# Tuning a nanobody against a MalT-like TPR domain

The starting design is a 124-residue nanobody resting against the helices of a MalT-like TPR region domain-containing protein from a Pirellulaceae bacterium. All structures and binding effects here are computed, and none has been tested in the lab.

Target: MADAPFDLLRAQRWFAVECNNAAWELLEKPNRTADETERMLHSAHASVHHWLAVGNELNRLRGMVLLANVYAGEGLSEGAVRYAELALALSEAAGEAQSPFDRATTLAAASRAYSLSGERENAQRFRALARQSAEKLEADDRPVFDQLCPSV

Starting nanobody: QVQLQESGGGLVQAGGSLRLSCATSTHTISLYNMAWFRQAPGKEREFVAVLDGETGVADYANSVKNRFTISRDNAKNTVYLQMNSLKPEDTAVYYCAAKKNDYFLTRPELYVNWGQGTQVTVSS

Folding the sequences together gives this model.
């Protein structure tokens, strides 16, 4: 393996964070162009790629939540379900190591993915679980959760 | 809830420099993502810079990139904004904000912890 001309671990963490932020920012943009959609999807996957190399299990969980949300935001139901189910598996494995916010946003991503795929009963079930988990959220987390799991 | 207090604002000539400080009430500033926003008269509050608490990664609005630097002193639980090459369009009230989650770090409406703001005026 060739030596990098910089601190490789620090650079990978830097790109993981930068690509995550870019993807969320693009996801918020109304009426994304085709180029913006491609950049959003590439940024989300790039973020996860770097977390797979240098991140912990919670970084991976949050990466799967990001992917579920960007695919859902583009109406790509198969991708949204794929990554929501990966997030659910990581969240189940994490147990008490995850925060109430990690759990609530994972459940919200699953609800959104199942709604998009037409799985109405699963969408409703995961929405109820997300809102129940959200009862334990800190004040900082509540506006973000409401953004990701809006009231009907 | 963390308390935030900005200082260091003032009047400066175009091309000049200024350093803003944001003192925090926390004993563990690295638990927070720390951000600067600014608001010019008649405009909405806009993102300037953010520092990720865990990793120390900084991100900037395009309009200030390469001119502004966000940093922190963990021992003093204080975040700074070094502003170089100031322009009249940098004139605004600058606000410090903080939150623990990593989501939507550039959206001011998704922060609940704010300072009172400090005025920066850049004259031509």
């Amino acid at each position: 393996m060739a030596d990098a001309p910089f601190d490789l671990l620090r650079a990978q963490r830097w790109f993981a964070v930068e690509c995550n932020n870019a993807a969320w920012e693009l996801l918020e943009k109304p009426n994304r162009t085709a180029d913006e959609t491609e950049r959003m999807l590439h940024s989300a996957h790039a973020s996860v790629h770097h977390w797979l190399a240098v991140g912990n299990e919670l970084n991976r969980l949050r990466g799967m939540v990001l992917l579920a949300n960007v695919y859902a935001g583009e109406g790509l139901s198969e991708g949204a379900v794929r990554y929501a189910e990966l997030a659910l598996a990581l969240s189940e494995a994490a147990g008490e190591a995850q925060s109430p916010f990690d759990r609530a946003t994972t459940l919200a991503a699953a609800s959104r993915a199942y709604s998009l795929s037409g799985e109405r009963e699963n969408a409703q079930r995961f929405r109820a679980l997300a809102r129940q988990s959200a009862e334990k959220l800190e004040a900082d987390d509540r506006p973000v959760f409401d953004q990701l799991c809006p009231s009907v | 809830q963390v308390q935030l207090q900005e200082s260091g604002g003032g009047l400066v000539q175009a091309g000049g420099s200024l350093r803003l400080s944001c003192a925090t009430s926390t004993h563990t500033i690295s638990l927070y993502n720390m951000a600067w926003f600014r608001q010019a008269p008649g405009k909405e509050r806009e993102f300037v810079a953010v520092l990720d608490g865990e990793t120390g990664v900084a991100d900037y609005a395009n309009s200030v990139k390469n001119r502004f630097t966000i940093s922190r002193d963990n021992a003093k639980n204080t975040v700074y904004l070094q502003m170089n090459s100031l322009k009249p369009e940098d004139t605004a009230v600058y606000y410090c904000a903080a939150k623990k989650n990593d989501y939507f770090l550039t959206r001011p409406e998704l922060y609940v912890n704010w300072g009172q703001g400090t005025q920066v005026t850049v004259s031509s």

Residues are numbered sequentially along each chain, without an antibody scheme. The nanobody's CDR3 loop makes most of the contacts. Its Y103 and F104 lie on a patch around target W24, V144 and L148, while its K100 and R107 form salt bridges with target E138 and E28. Its CDR2 loop leans on target W14 and V17.

## Step 1: F104D

Binder F104 sits against target W24, E28, V144, Q147 and L148. Does F104D strengthen or weaken the complex?

Prediction: Weakens it greatly.

No reliable bound pose emerges. The likely cause is that aspartate removes a ring from a largely hydrophobic patch and brings negative charge near target E28. The starting sequence remains the working design.

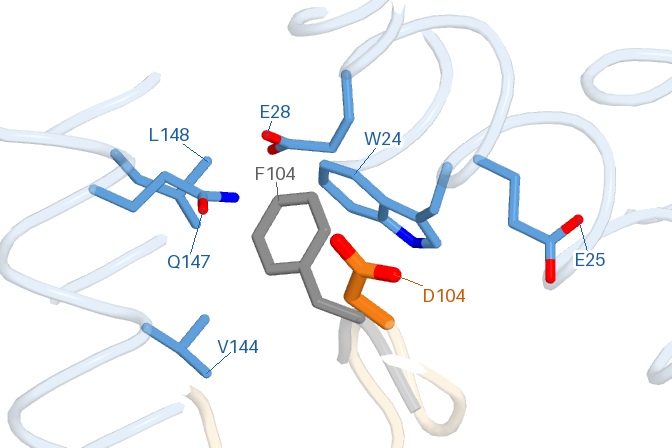
F104D among target W24, E25, E28, V144, Q147 and L148, with the old side chain gray, the new one orange and target residues blue. Each close-up shows one of several predicted models, with close polar atoms joined by dashes; the text counts only contacts that most of the models share.

## Step 2: A58D

In CDR2, A58 only grazes target E18. Does A58D sacrifice binding strength?

Prediction: No, strength is roughly preserved.

The aspartate just brushes target W14, so this side chain probably contributes little either way. The change is not kept.

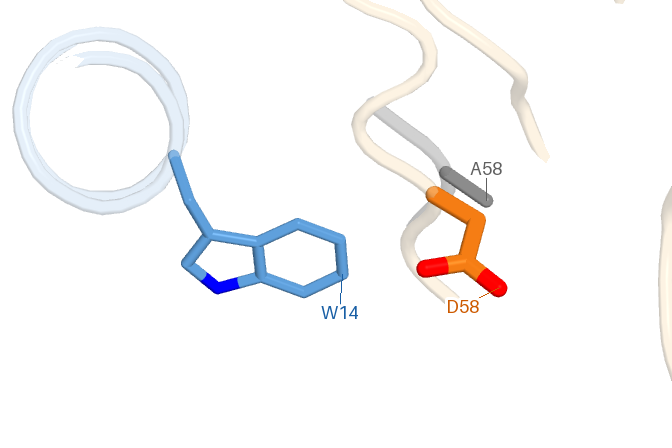
A58D beside target W14.

## Step 3: V57Y + K100N + Y103W

Binder V57 contacts target W14 and V17, K100 engages target E138 and D140, and Y103 nestles among target W24, F101, V144 and L148. At a best estimate, does V57Y + K100N + Y103W strengthen, weaken or preserve binding?

Prediction: Weakens it sharply, by this estimate.

The nanobody cannot be placed with confidence. Crowding by the larger rings or loss of lysine's charge could each be responsible.

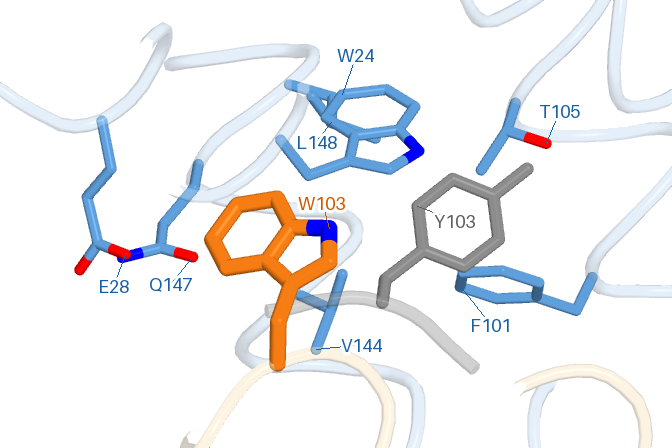
Y103W with target W24, F101, V144, L148 and their neighbors.

## Step 4: K99G + N101E + F104E

In CDR3, K99 rests on target D140, N101 hydrogen-bonds to target D140 and D141, and F104 covers the W24 patch. Hypothetically, would K99G + N101E + F104E make binding worse or better?

Prediction: Much worse.

There is no dependable pose to inspect. The acidic surface plausibly repels both new glutamates, and glycine may loosen the loop.

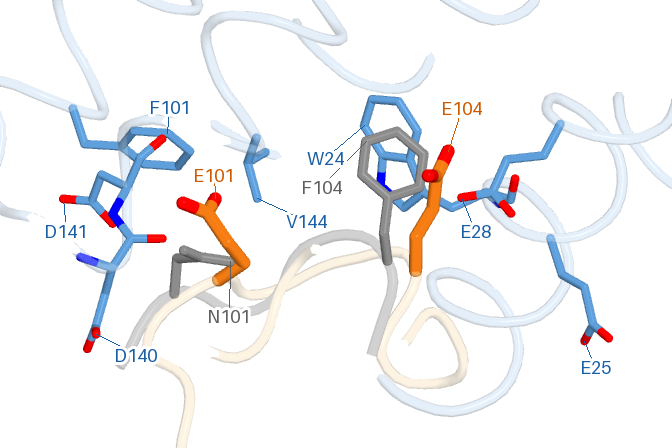
F104E and N101E, laid onto the earlier pose, near target W24, E28, F101, D140 and D141.

## Step 5: V57I + T106R + V112A

Binder V57 lies on target W14 and V17. In CDR3, T106 has no consistent partner, and V112 meets target D140 and P143. Does V57I + T106R + V112A strengthen or weaken the complex?

Prediction: Weakens it greatly.

I57 keeps valine's partners, and R106 skims target E25. A112 trades target P143 for A139, while binder N113 loses its hydrogen bond to target D140. This end of CDR3 may sit less well, though no single change is isolated.

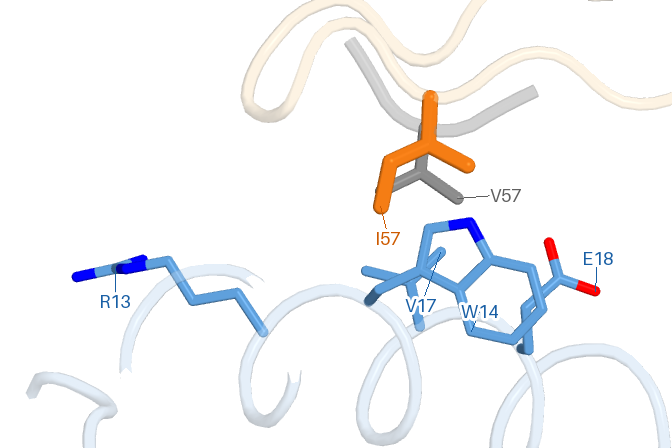
V57I beside target R13, W14, V17 and E18.

## Step 6: D52L + F104I + L110F

CDR2's D52 hardly reaches target V17, F104 spans the W24 patch, and CDR3's L110 rests on target P143. Does D52L + F104I + L110F sacrifice binding strength?

Prediction: Yes, strength is sacrificed.

L52 settles onto target V17, and F110 adds target V144 and Q147. But I104 keeps only target W24 and E28, and the binder loses R107's salt bridge and N113's hydrogen bond. Those losses seem to outweigh the added packing.

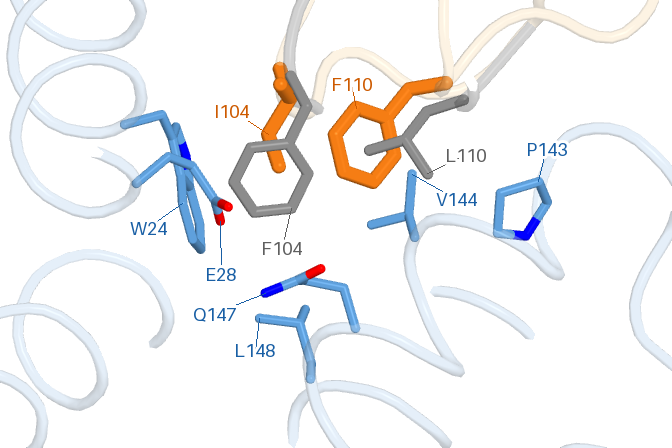
F104I and L110F with target W24, E28, P143, V144, Q147 and L148.

## Step 7: T55S + V57I + A58T

Within CDR2, T55 and V57 share target V17, V57 also meets target W14, and A58 grazes target E18. Is T55S + V57I + A58T likeliest to strengthen, weaken or preserve binding?

Prediction: Weakens it, by this estimate.

I57 holds the same contacts, but S55 nearly lets go of V17 and T58 has no stable partner. Binder N113's hydrogen bond also disappears. Thinner CDR2 packing may be part of the cost.

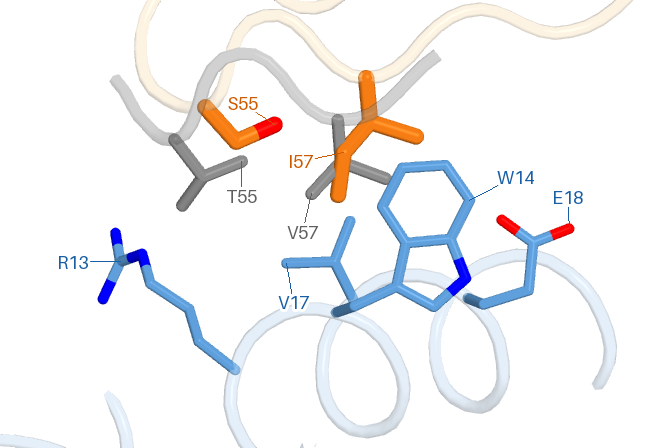
V57I and T55S facing target R13, W14, V17 and E18.

## Step 8: V57I + A58E + R107G

Binder V57 and A58 face the target helix carrying W14, V17 and E18. Binder R107 pairs with target E28 and hydrogen-bonds to Q147. Would V57I + A58E + R107G make binding worse or better?

Prediction: Far worse.

No convincing pose is found. Removing a positive charge and adding a negative one probably suits this acidic site poorly.

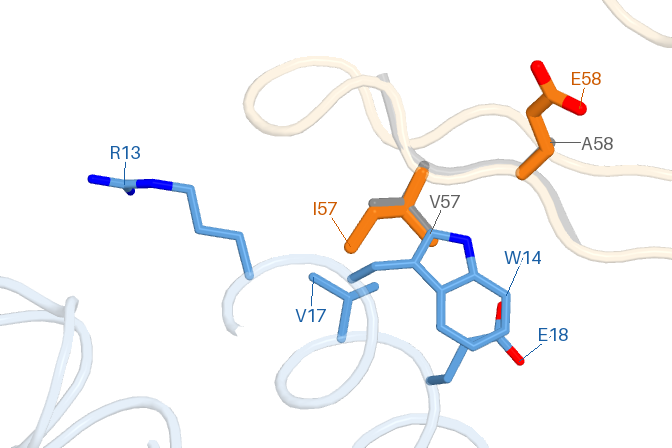
V57I and A58E, laid onto the earlier pose, beside target R13, W14, V17 and E18.

## Step 9: V112Y

Binder V112 tucks against target D140 and P143. Does V112Y strengthen or weaken the complex?

Prediction: Weakens it severely.

Like alanine earlier, tyrosine contacts target A139 and D140 but leaves P143, and binder N113's hydrogen bond goes. With both smaller and larger replacements behaving this way, valine's size appears to suit the spot.

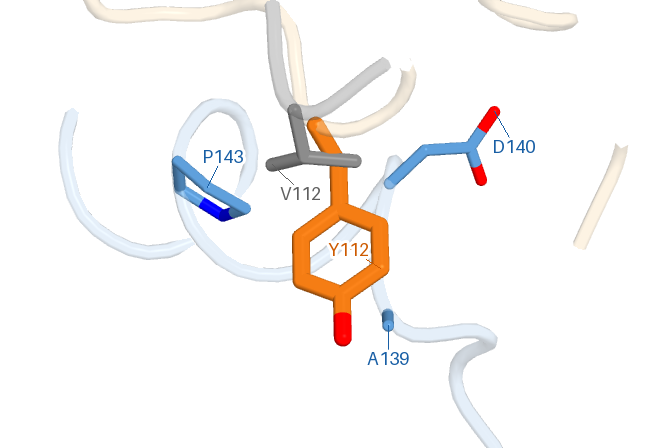
V112Y next to target A139, D140 and P143.

## Step 10: K99Y + F104L + N113R

Binder K99 and N113 both engage target D140, by packing and hydrogen bonding respectively, while F104 occupies the W24 patch. Does K99Y + F104L + N113R sacrifice binding strength?

Prediction: Yes, a great deal of it.

The pose is too uncertain to read contacts from. Leucine may be a poor substitute for a flat ring, or the bulkier residues may crowd target D140.

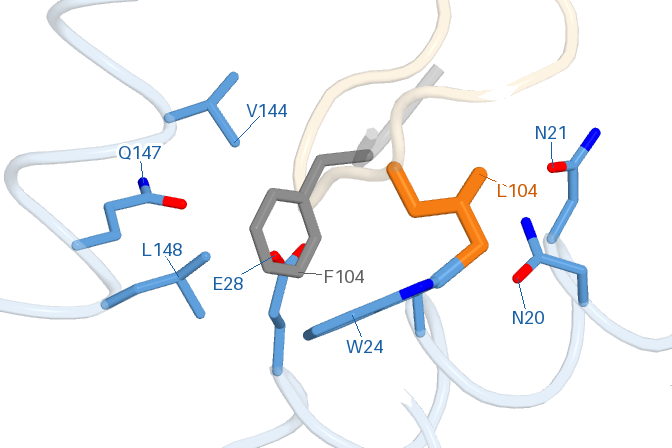
F104L with target W24, E28, V144, Q147, L148 and their neighbors.

## Step 11: L110I

Binder L110 leans on target P143. What is the best estimate for L110I: stronger, weaker or preserved binding?

Prediction: Weaker, by this estimate.

Isoleucine reaches target V144 as well as P143, yet binder K100 loses its salt bridge to target E138. Branching nearer the backbone may shift the loop. The working design is still the starting sequence.

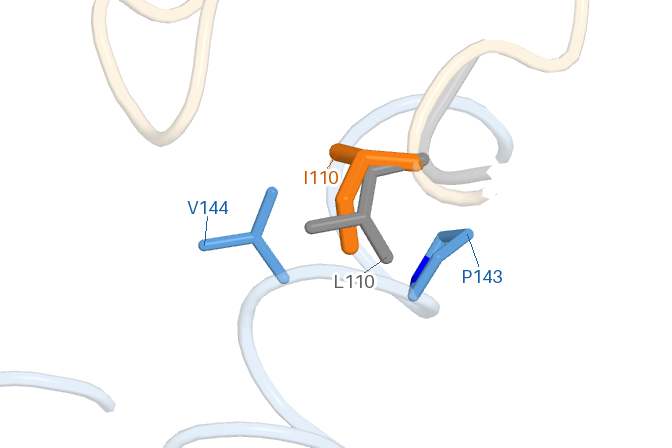
L110I against target P143 and V144.

## Step 12: T55A + T106R + L110Y

Binder T55 touches target V17, T106 lacks a regular partner, and L110 meets only target P143. Hypothetically, would T55A + T106R + L110Y make binding worse or better?

Prediction: Better.

A55 retains V17, and R106 lies against target E25, hydrogen-bonding to it through its own backbone. Y110 spreads across target E28, P143, V144 and Q147, with a hydrogen bond to the last. This wider coverage likely outweighs two costs: binder F104 leaves target L148, and binder E109 nears the like-charged target E28. All three changes enter the working design.

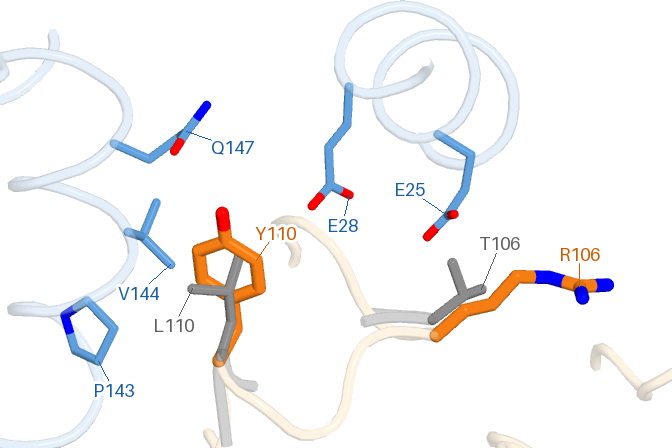
L110Y and T106R with target E25, E28, P143, V144 and Q147.

## Step 13: D52E + Y103L + E109V

Binder D52 now rests on target V17, Y103 sits among target W24, F101, V144 and L148, and E109 is near target E28. Does D52E + Y103L + E109V strengthen or weaken the complex?

Prediction: Does neither, to any clear degree.

E52 stays on V17, and L103 gives up L148. V109 removes the like-charge pairing, while binder R106 swaps its backbone bond to target E25 for a salt bridge. Better electrostatics may offset reduced packing. These changes are not kept.

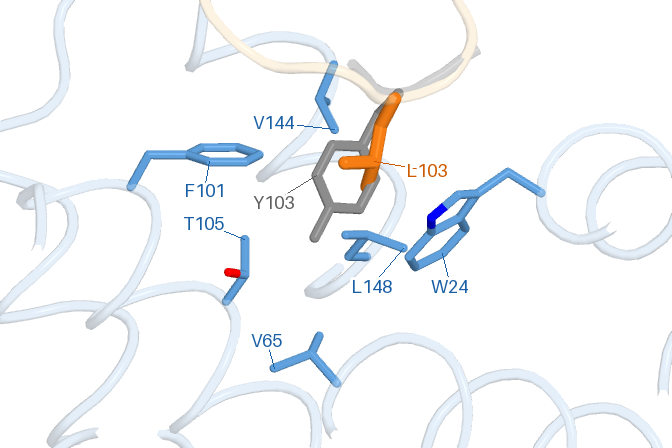
Y103L among target W24, V65, F101, T105, V144 and L148.

## Step 14: D52N

Binder D52 sits against target V17. Does D52N sacrifice binding strength?

Prediction: No, strength improves.

N52 keeps that contact. Elsewhere, binder D59 hydrogen-bonds to target N21, binder D102's backbone bonds to target N20, and Y103 reaches target V65, although R106 loses its backbone bond to target E25.

A neutral amide may let the nanobody settle against this acidic helix. Leucine also removed the charge in step 6, but its companion changes could have masked any benefit. D52N joins the working design.

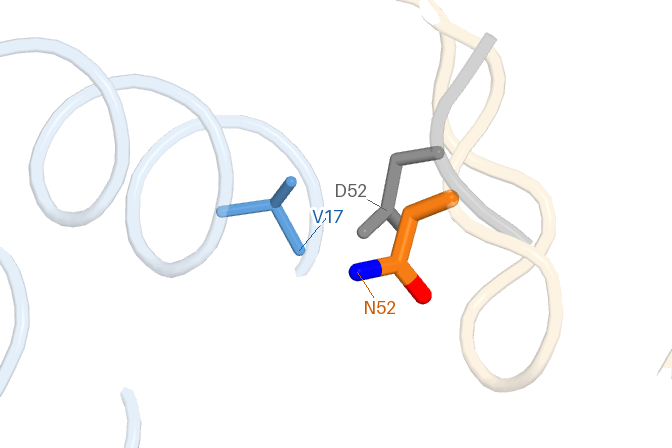
D52N beside target V17.

## Step 15: F104Y + E109Q + Y110F

Binder F104 covers the W24 patch, again including target L148. E109 remains near target E28, and Y110 hydrogen-bonds to target Q147. At a best estimate, does F104Y + E109Q + Y110F strengthen, weaken or preserve binding?

Prediction: Strengthens it, by this estimate.

Both rings keep their packing partners, though F110 cannot make tyrosine's hydrogen bond. Q109 hydrogen-bonds to target E28, binder Y103 gains target R62, and R106 loses a bond to the backbone of target E18. Turning repulsion into a hydrogen bond is a plausible explanation, but E109Q is never tested alone. All three changes are carried forward.

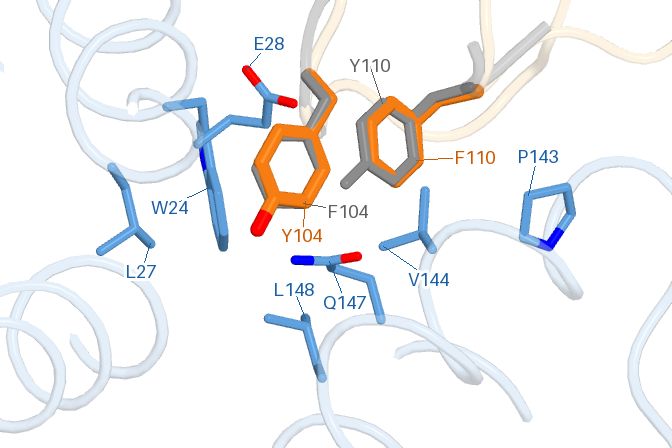
F104Y and Y110F with target W24, L27, E28, P143, V144, Q147 and L148.

## Step 16: D102S + Y104F + F110M

Binder D102 bonds through its backbone to target N20, Y104 covers the W24 patch, and F110 spans target E28, P143, V144 and Q147. Would D102S + Y104F + F110M make binding worse or better?

Prediction: Much worse.

F104 keeps the same partners, but S102 merely brushes target N20 and N21, and M110 loses target E28. CDR2 shifts too, gaining a contact with target V17 but losing one with R13 and a hydrogen bond to W14. Since phenylalanine at 104 served earlier designs, the other two changes are likelier culprits. None is kept.

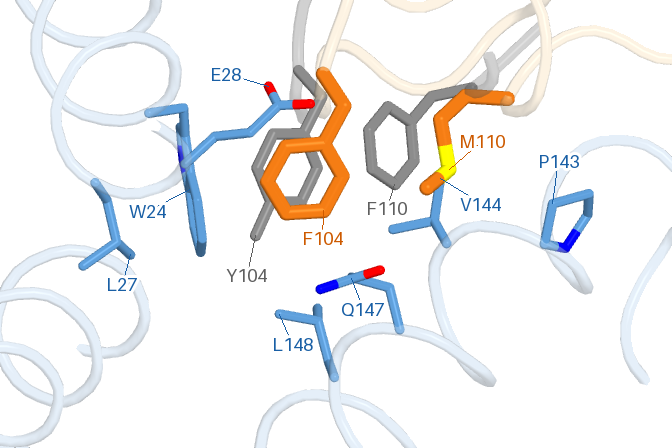
Y104F and F110M with target W24, L27, E28, P143, V144, Q147 and L148.

## The final design

The best design comes from step 15 and is predicted to bind far better than the start. It carries D52N + T55A + F104Y + T106R + E109Q + L110F, and its interface is modelled with confidence.

Final nanobody: QVQLQESGGGLVQAGGSLRLSCATSTHTISLYNMAWFRQAPGKEREFVAVLNGEAGVADYANSVKNRFTISRDNAKNTVYLQMNSLKPEDTAVYYCAAKKNDYYLRRPQFYVNWGQGTQVTVSS

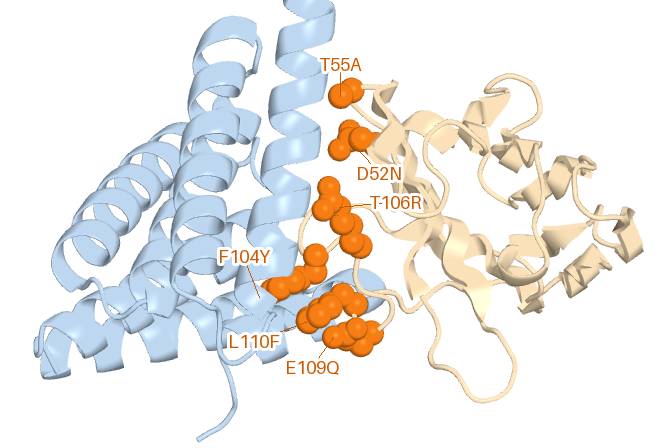
The final complex, with the target pale blue, the binder pale orange and side chains that differ from the start as orange spheres.

## What this target wants

The predictions favor aromatic rings at binder positions 104 and 110, covering target W24, P143, V144 and L148. Phenylalanine and tyrosine each appear at both positions in improved designs. Binder Y103 extends this core toward target V65 and F101, though leucine is tolerated there in one combination. Position 112 does best with valine.

Around the core, the predictions favor positive or neutral polar partners for the target's acids. In the final model, binder R106 forms salt bridges with target E18 and E25, R107 and Q109 engage target E28, and N101 hydrogen-bonds to target D140 and D141. In CDR2, N52 and V57 rest on target V17, and D52N is the only gain traced to a single change.

The predictions argue against aspartate at 104, isoleucine at 110 and tyrosine at 112, each unfavorable alone. Every combination that removes the ring at 104 or replaces V57 or R107 also fares worse, although the blame there cannot be pinned on one residue.